Shaping an antibody Fv against a fish S100 protein

We start with an antibody Fv that sits across helices and loops of its target, S100 calcium binding protein V2 from teleost fish. Every structure and binding effect here is computed, and none is measured at the bench.

Here is the target: MAQFSELEKAINTLVSQFHSASADNGPTLKTEEFKGLLSSELPNLVTGIGSEQGLSEILRKMGVADGEGISFKHFWNLIQSLATTQHSILGGQKGSKCSCILL

And here is the starting design: VH: QVQLVQSGAEVKKPGASVKVSCKASGYNITYSIIQWVRQAPGQGLEWMGEILVIGNYPEYTENFKDRVTMTRDTSTSTVYMELSSLRSEDTAVYYCARDDLASLRPGGFDVWGQGTLVTVSS VL: DIQMTQSPSSLSASVGDRVTITCGASENIDDFLNWYQQKPGKAPKLLIYGADNLADGVPSRFSGSGSGTDFTLTISSLQPEDFATYYCQNEFGSVSTFGQGTKVEIK

Folding the sequences together gives this model.
């Protein structure tokens, strides 16, 4: 049995989820496959993909050109953006009193 | 230190194939995309394609998709690029380069192999 | 494919000069633009990534700017070791493309 850390498992999950979304087992996702992946796996962090304008804006920020498939490195750009946003929200020091629910 | 070390120079005849190796040391090759770029004598850089190592998923540019195969062997920390049906125009230095998945944002190709000269002559 | 056009093709300058190299993209690539330095017989070396981020170990005299279609690499005070060819690279879309290169010669 392989002994992977929780972080290694998370990376493996990202890779496998991306490639499992490809119906033809190719290196890229079609737009509808990608929308399906986001809707099923990232519904709370990625919103606005129901409109063509919203989806187009997300794809462009990921580095996906019009009419091209989505590669894993494009998906990774989205993951980096989401992680950076979460880090800023959670890691920032607030000027007000901290909530002690987890402290 | 982090290195990519490529196999040695090769001389080939037209119609043959060449397989160039790219071995990583100092980091886990599994967590990178390995890029392949070639440079003909006196010319600029031409991107050939990439391989996502962890999933063994190659992607090739249109110009090379019918002649190139990229593979991996994670047990030896090595990726390979094989170019078939060689012709004189394929004479070039072939580079592998790392696109590190662990770096922030698009990080460019931060580590390059030393290059492999492939000469195709009759 | 997105075409990358560098200007000038070559230049000569003196040690201490400020040097600028431009790179134009045939369509909007946001900030998906990298710069490399290549010396004769050597592999390229990453200088700038994401238009304006200095790569590790690169001297601060190098800087990048721009977004969209127009990008600039600047060397604020040219040094003798900066003799090289410089390439811009597009990473937007599925196909990466390089500019044709700019050769910098030191007087």
């Amino acid at each position: 049995m392989a002994q992977f850390s929780e972080l290694e498992k998370a990376i493996n999950t990202l890779v496998s989820q991306f490639h499992s979304a490809s119906a033809d087992n190719g290196p890229t996702l079609k737009t509808e496959e990608f929308k399906g992946l986001l809707s099923s796996e990232l519904p709370n962090l990625v919103t606005g993909i129901g409109s063509e304008q919203g989806l187009s804006e997300i794809l462009r920020k990921m580095g996906v050109a019009d009419g091209e498939g989505i590669s894993f490195k494009h998906f990774w750009n989205l993951i980096q953006s989401l992680a950076t946003t979460q880090h800023s929200i959670l890691g920032g020091q607030k000027g007000s009193k901290c909530s002690c629910i987890l402290l | 230190q982090v290195q990519l070390v490529q196999s040695g120079a090769e001389v080939k005849k037209p119609g043959a194939s060449v397989k160039v190796s790219c071995k990583a040391s100092g980091y886990n090759i599994t967590y990178s995309i390995i890029q392949w770029v070639r440079q003909a004598p006196g010319q600029g850089l031409e991107w050939m394609g990439e391989i996502l190592v962890i999933g063994n998923y190659p992607e090739y540019t249109e110009n090379f998709k019918d002649r190139v195969t990229m593979t991996r062997d994670t047990s030896t920390s090595t990726v390979y690029m094989e170019l078939s049906s060689l012709r004189s125009e394929d004479t070039a230095v072939y580079y592998c380069a790392r696109d590190d998945l662990a770096s922030l944002r698009p990080g460019g190709f931060d580590v390059w192999g030393q290059g492999t000269l492939v000469t195709v002559s009759s | 494919d997105i075409q990358m056009t560098q200007s000038p093709s070559s230049l000569s300058a003196s040690v201490g000069d400020r040097v600028t190299i431009t790179c134009g993209a045939s369509e909007n690539i946001d900030d998906f633009l990298n710069w490399y330095q290549q010396k004769p017989g050597k592999a390229p070396k990453l200088l700038i990534y994401g238009a304006d981020n200095l790569a590790d170990g690169v001297p601060s005299r190098f800087s990048g700017s721009g977004s969209g279609t127009d990008f600039t690499l600047t060397i604020s005070s040219l040094q003798p070791e900066d003799f090289a060819t410089y390439y811009c690279q597009n990473e937007f879309g599925s196909v990466s493309t390089f500019g044709q290169g700019t050769k910098v010669e030191i007087k």

Binder residues carry H: for the heavy chain or L: for the light chain, and residues without a prefix belong to the target. Numbering is sequential along each chain, with no antibody scheme applied.

The heavy chain mostly covers the helices. H:L52, H:I54 and H:Y57 lie over a patch formed by V15, H19 and F72, while H:E50 makes a salt bridge with K73 and H:L101 rests against F72 and W76. The light chain follows the stretch from R60 to E68, where a helix runs out into a loop. Each variant is built on the best design so far, the incumbent, and compared with it.

1. The predicted outcome of H:L101→V with L:N28→Y is a less stable complex. In the incumbent, the CDR-H3 leucine meets the rings of F72 and W76, and the CDR-L1 asparagine lies against R60, hydrogen bonding through its backbone. Valine may be too short to reach those rings, but the variant cannot be placed reliably, so that is an inference. We keep the starting design.

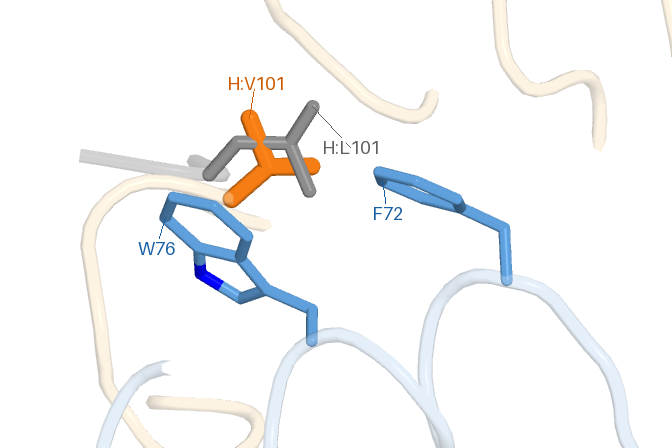
H:L101→V is overlaid on the earlier pose, with the old side chain gray, the new one orange, and target residues F72 and W76 blue. Each close-up shows one of several predicted models, with close polar atoms joined by dashes; the text goes by what most predictions agree on, which may be fewer bonds.

2. As for H:A102→L with H:R105→G, this binder is predicted to hold the target more tightly. The alanine has no steady contact, and the leucine just grazes I11. The glycine only brushes Q80, giving up the arginine's backbone hydrogen bond. Elsewhere, H:Y31 gains contact with E8, H:I33 with K73 and H:I54 with I11, although H:E50 loses its salt bridge. The local contacts explain little, so perhaps the altered CDR-H3 lets neighbouring loops settle closer. Both mutations carry forward.

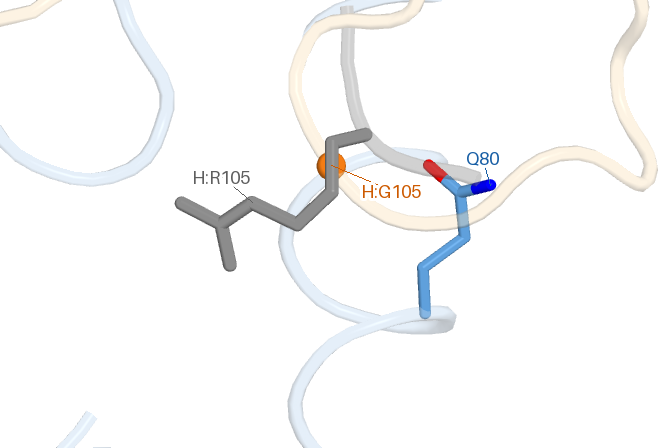
H:R105→G is shown beside the target's Q80.

3. If the binder takes on H:E50→P and L:F32→M, its complex is expected to form far less readily. H:E50 has no steady partner at this point, while L:F32 lies against M62 and G63. The variant's position is uncertain. Proline could distort the strand leading into CDR-H2, and methionine may be a poor substitute for a flat ring against the target's loop. The incumbent stays.

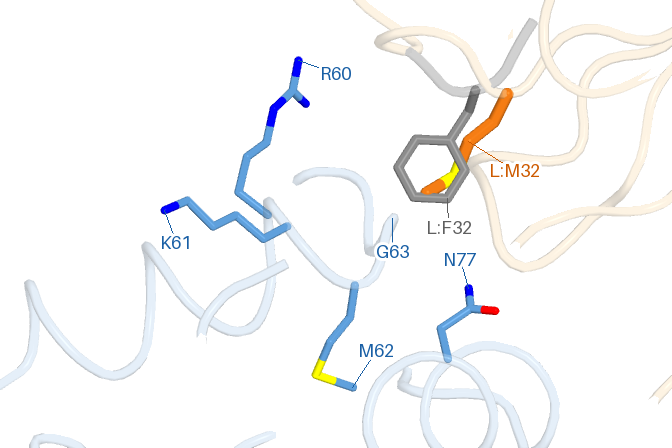
L:F32→M is shown with target residues R60 to G63 and N77.

4. Modelled binding under H:V53→L and L:F92→Y is severely impaired. H:V53 makes no lasting contact, but L:F92, in CDR-L3, nestles against R60, G63, V64 and A65. Tyrosine adds only a hydroxyl, yet that can be costly in a snug site with no partner for it. With no dependable structure, we cannot exclude the leucine disturbing its own loop. Neither mutation is kept.

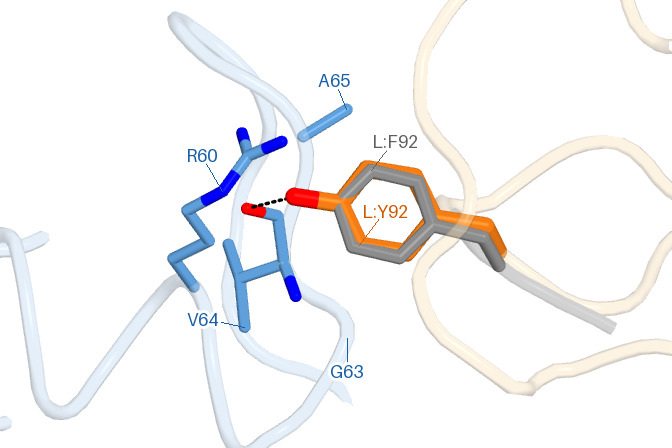
L:F92→Y appears among the target's R60, G63, V64 and A65.

5. Incorporating L:N28→Y and L:D30→Y sharply reduces predicted affinity. Both original residues engage R60, the asparagine by a backbone hydrogen bond and the aspartate by a salt bridge. The new contacts are unresolved, but removing a negative charge and crowding bulky rings beside that arginine is a plausible cause. We set the pair aside.

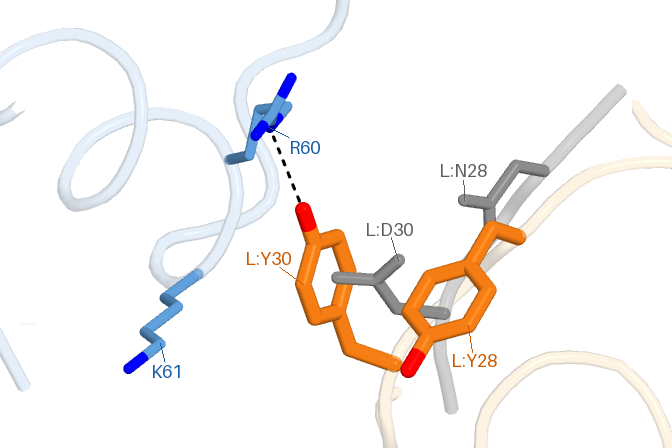
L:N28→Y and L:D30→Y are drawn with the target's R60 and K61.

6. The computed outcome of H:E59→G with L:G93→K is a strongly destabilized complex. H:E59 only skims P27, T28 and S71, whereas L:G93 hydrogen bonds to G63, backbone to backbone. Glycine suits such a close approach, and a long lysine may interfere with it, though no clear binding geometry emerges to confirm this. The incumbent stands.

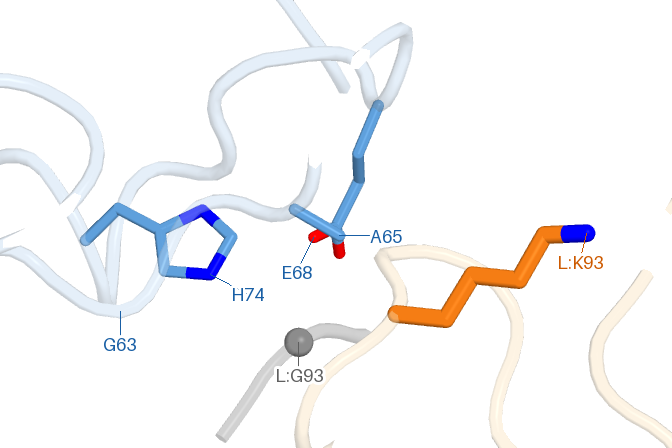
L:G93→K is shown with target residues G63, A65, E68 and H74.

7. Turning to H:I54→Y with H:L101→I, the prediction is much looser binding. In the incumbent, H:I54 fits against I11, N12 and V15 along one helix, and H:L101 both touches W76 and hydrogen bonds to it through the backbone. We cannot tell where the variant sits. Tyrosine may be too large for that helical surface, and isoleucine, branching nearer the backbone, may fit differently from leucine. Both are dropped.

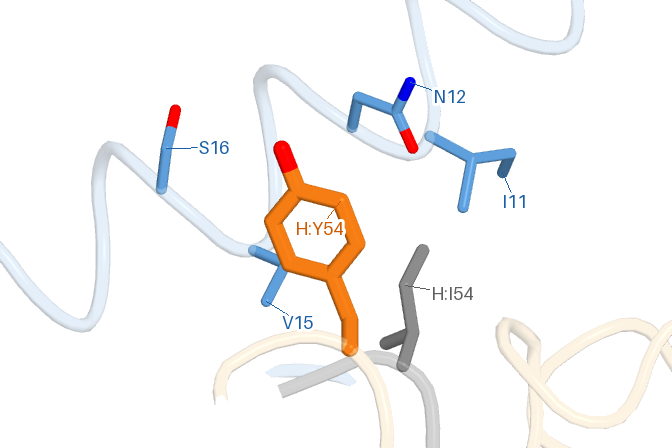
H:I54→Y is seen alongside the target's I11, N12, V15 and S16.

8. If the binder undergoes H:Y31→V and H:L101→Y, the complex is predicted to form much less readily. H:Y31, in CDR-H1, covers E8 and I11, and H:L101 sits against W76. This pair may leave a gap at the first site and overfill the second, but the modelled arrangement is too uncertain to say. Nothing carries forward.

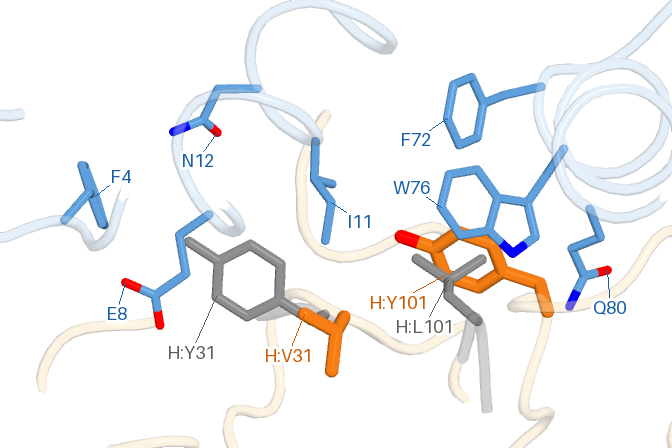
H:Y31→V and H:L101→Y are laid onto the earlier pose, with target residues including E8, I11, F72 and W76.

9. Predicted binding under H:L101→M and L:G93→M is greatly impaired. These positions hold W76 and the backbone of G63, respectively, and the variant finds no well-defined seat. Methionine keeps leucine's hydrophobic character but is more flexible, and in place of glycine it adds bulk where the backbones meet. Either change could be responsible, and we keep neither.

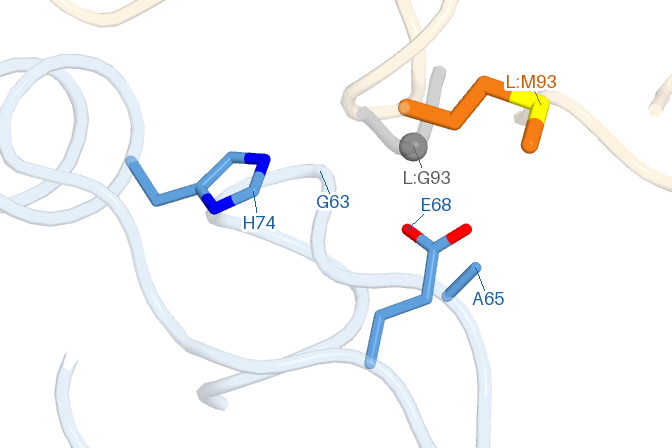
L:G93→M is superimposed on the earlier pose near the target's G63, A65, E68 and H74.

10. Incorporating H:Y31→R and H:Y57→S is expected to cut affinity steeply. The incumbent's tyrosines offer broad surfaces, H:Y31 to E8 and I11, and H:Y57 to H19 and P27. Arginine could in principle pair with E8, but we have no trustworthy structure showing that. Losing the rings probably costs more than any such pairing returns, and the tyrosines stay.

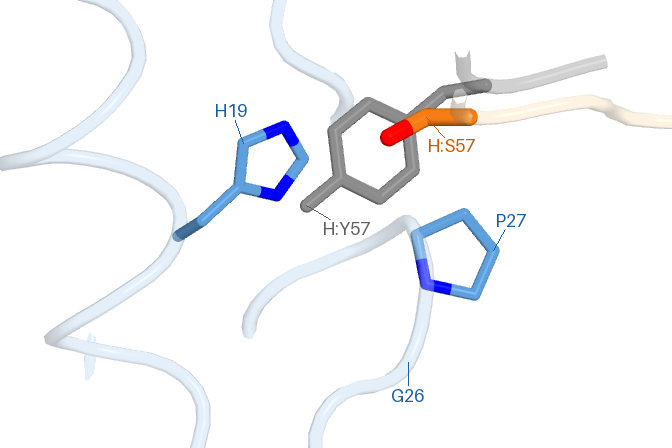
H:Y57→S is shown with the target's H19, G26 and P27.

11. The predicted result of L:F32→Q with L:S94→K is a far less stable complex. L:F32 leans on M62 and G63, and L:S94 hydrogen bonds to E68 through backbone and side chain. Lysine complements E68 in charge, but it may be too long to reproduce that geometry, while glutamine gives up the aromatic face. The variant's contacts cannot be read with confidence, and the incumbent remains.

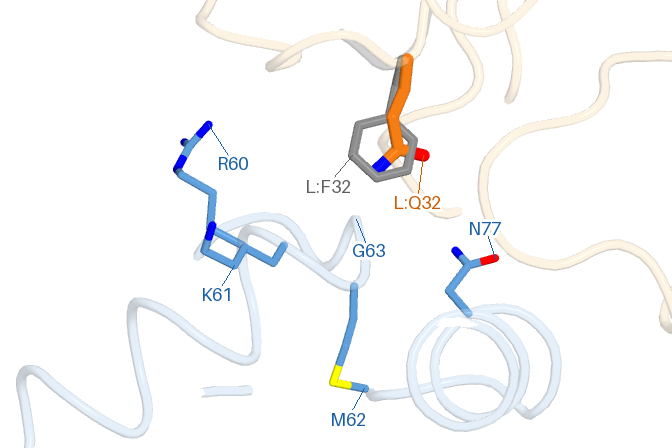
L:F32→Q is overlaid on the earlier pose beside target residues R60 to G63 and N77.

12. As for L:F92→H with L:G93→H, the binder is computed to hold the target far more loosely. Together, the original residues grip the target between R60 and A65, one with its ring and the other with its backbone. Histidine is more polar than phenylalanine and much larger than glycine, so both parts of the grip may suffer, although the variant has no reliable placement. We discard it.

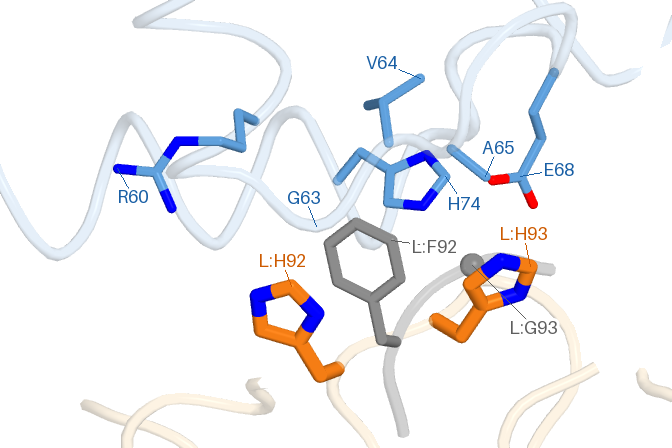
L:F92→H and L:G93→H appear with the target's R60, G63, V64, A65, E68 and H74.

13. If the binder takes on H:D99→W and L:D30→E, its complex is predicted to form far more readily. H:D99 has a salt bridge to K73. The tryptophan lies against that lysine instead, and H:E50 resumes the charge pairing. L:E30 keeps the bridge to R60 and also pairs with K61, presumably thanks to its extra methylene. H:Y31 gains a hydrogen bond to N12. Against that, H:I54 loses I11, and the backbone hydrogen bonds from H:L101 to W76 and from H:S103 to Q80 drop out. We cannot divide the credit, and both mutations enter the incumbent.

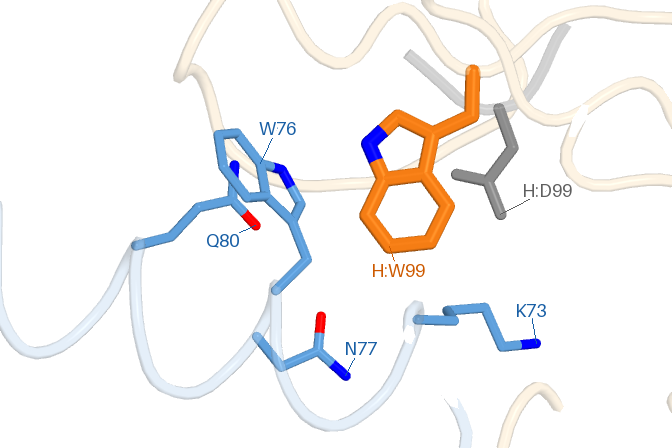
H:D99→W is shown among target residues K73, W76, N77 and Q80.

14. Computed binding under L:G93→N and L:S94→F is heavily impaired. The asparagine preserves the backbone bond to G63 and adds contact with A65 and E68. The phenylalanine reaches H74, but the serine's hydrogen bonds to E68 disappear. Across the interface, H:Y31 lets go of N12, and H:Y57 loses a hydrogen bond to H19. The added bulk seems to shift the binder and fails to repay the lost polar contacts. The incumbent is unchanged.

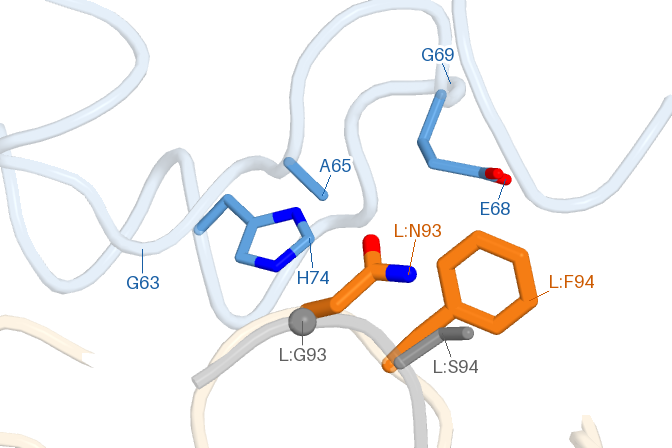
L:G93→N and L:S94→F are drawn with the target's G63, A65, E68, G69 and H74.

15. Incorporating H:I33→Y and H:L52→E boosts predicted affinity. The tyrosine keeps the isoleucine's contact with K73 and adds a hydrogen bond to that residue's backbone. The glutamate trades the leucine's contact with F72 for a hydrogen bond to H19. Around them, H:L101 picks up F72, H:W99 reaches W76 and H:Y57 meets G26, while H:Y57 gives up its hydrogen bond to H19 and H:L102 loses touch with E8. The pair appears to supply well-placed polar groups while neighbours cover the aromatic surface. Both carry forward.

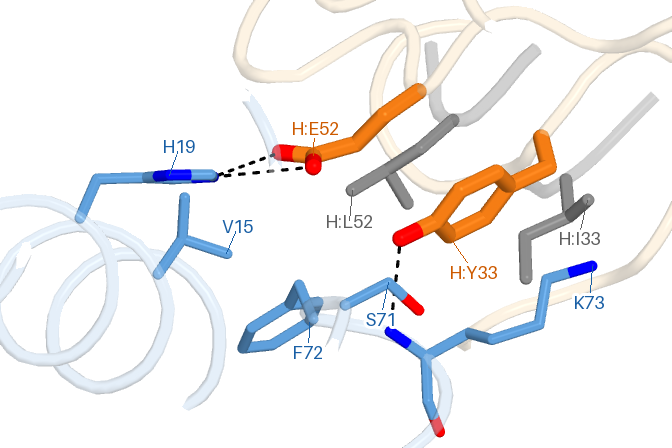
H:I33→Y and H:L52→E are shown with target residues V15, H19, S71, F72 and K73.

16. The modelled outcome of H:I54→L with H:L101→R is a greatly destabilized complex. H:I54 rests on N12 and V15, and H:L101 lies against F72 and W76, its backbone bond to W76 present again. The variant gives no convincing bound arrangement. Arginine may bury a charge in a hydrophobic patch, and leucine's branching may suit the helix less well. We keep the incumbent.

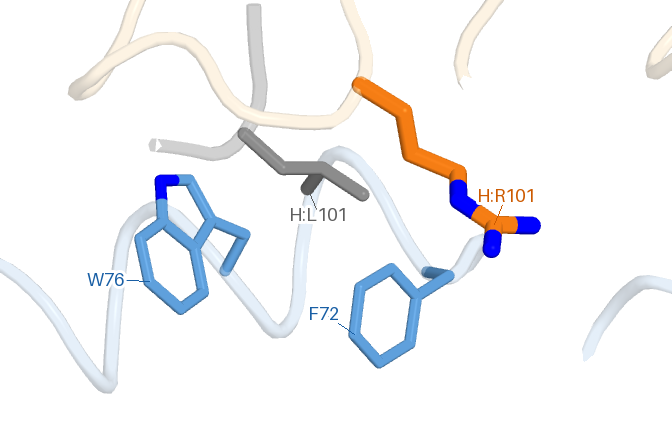
H:L101→R is shown beside the target's F72 and W76.

The best design overall is variant 15, which is predicted to bind far better than the start and has a confidently modelled interface. It carries H:I33→Y, H:L52→E, H:D99→W, H:A102→L, H:R105→G and L:D30→E.

Here is its sequence: VH: QVQLVQSGAEVKKPGASVKVSCKASGYNITYSYIQWVRQAPGQGLEWMGEIEVIGNYPEYTENFKDRVTMTRDTSTSTVYMELSSLRSEDTAVYYCARWDLLSLGPGGFDVWGQGTLVTVSS VL: DIQMTQSPSSLSASVGDRVTITCGASENIEDFLNWYQQKPGKAPKLLIYGADNLADGVPSRFSGSGSGTDFTLTISSLQPEDFATYYCQNEFGSVSTFGQGTKVEIK

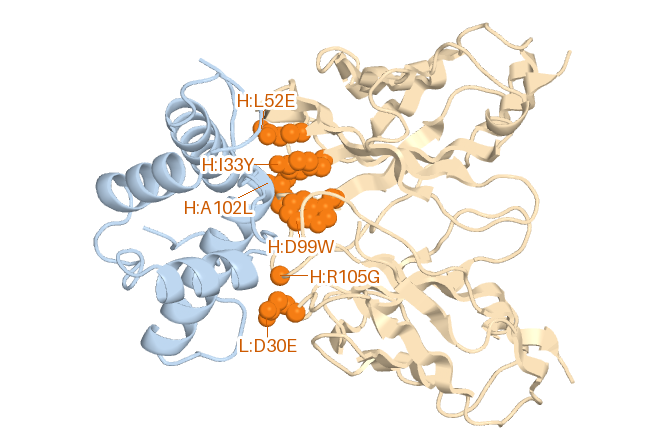
The whole final complex has the target in pale blue, the binder in pale orange, and side chains that differ from the start as orange spheres.

So what does this target want from a binder? The mutations all come in pairs, so preferences at single positions are inferences. On the helices, the predictions favor surrounding K73 with aromatic residues at H:33 and H:99 and an acid at H:50. They favor leucine at H:101 against F72 and W76, and a hydrogen-bonding glutamate at H:52 facing H19, with the ring of H:Y57 alongside. Along the helix from L7 to V15, they favor H:Y31, H:I54 and H:L102, with glycine nearby in CDR-H3 at H:105.

On the light chain, the predictions favor an acid at L:30 long enough to reach both R60 and K61, supported by the backbone of L:N28. They favor phenylalanines at L:32 and L:92 flanking G63, glycine at L:93 where the backbones meet, and a small hydrogen-bonding serine at L:94 for E68. They disfavor variants that add bulk at L:93 or L:94, put tyrosines beside R60, remove the contacting aromatic rings, or replace H:I54 or H:L101, even with close chemical relatives.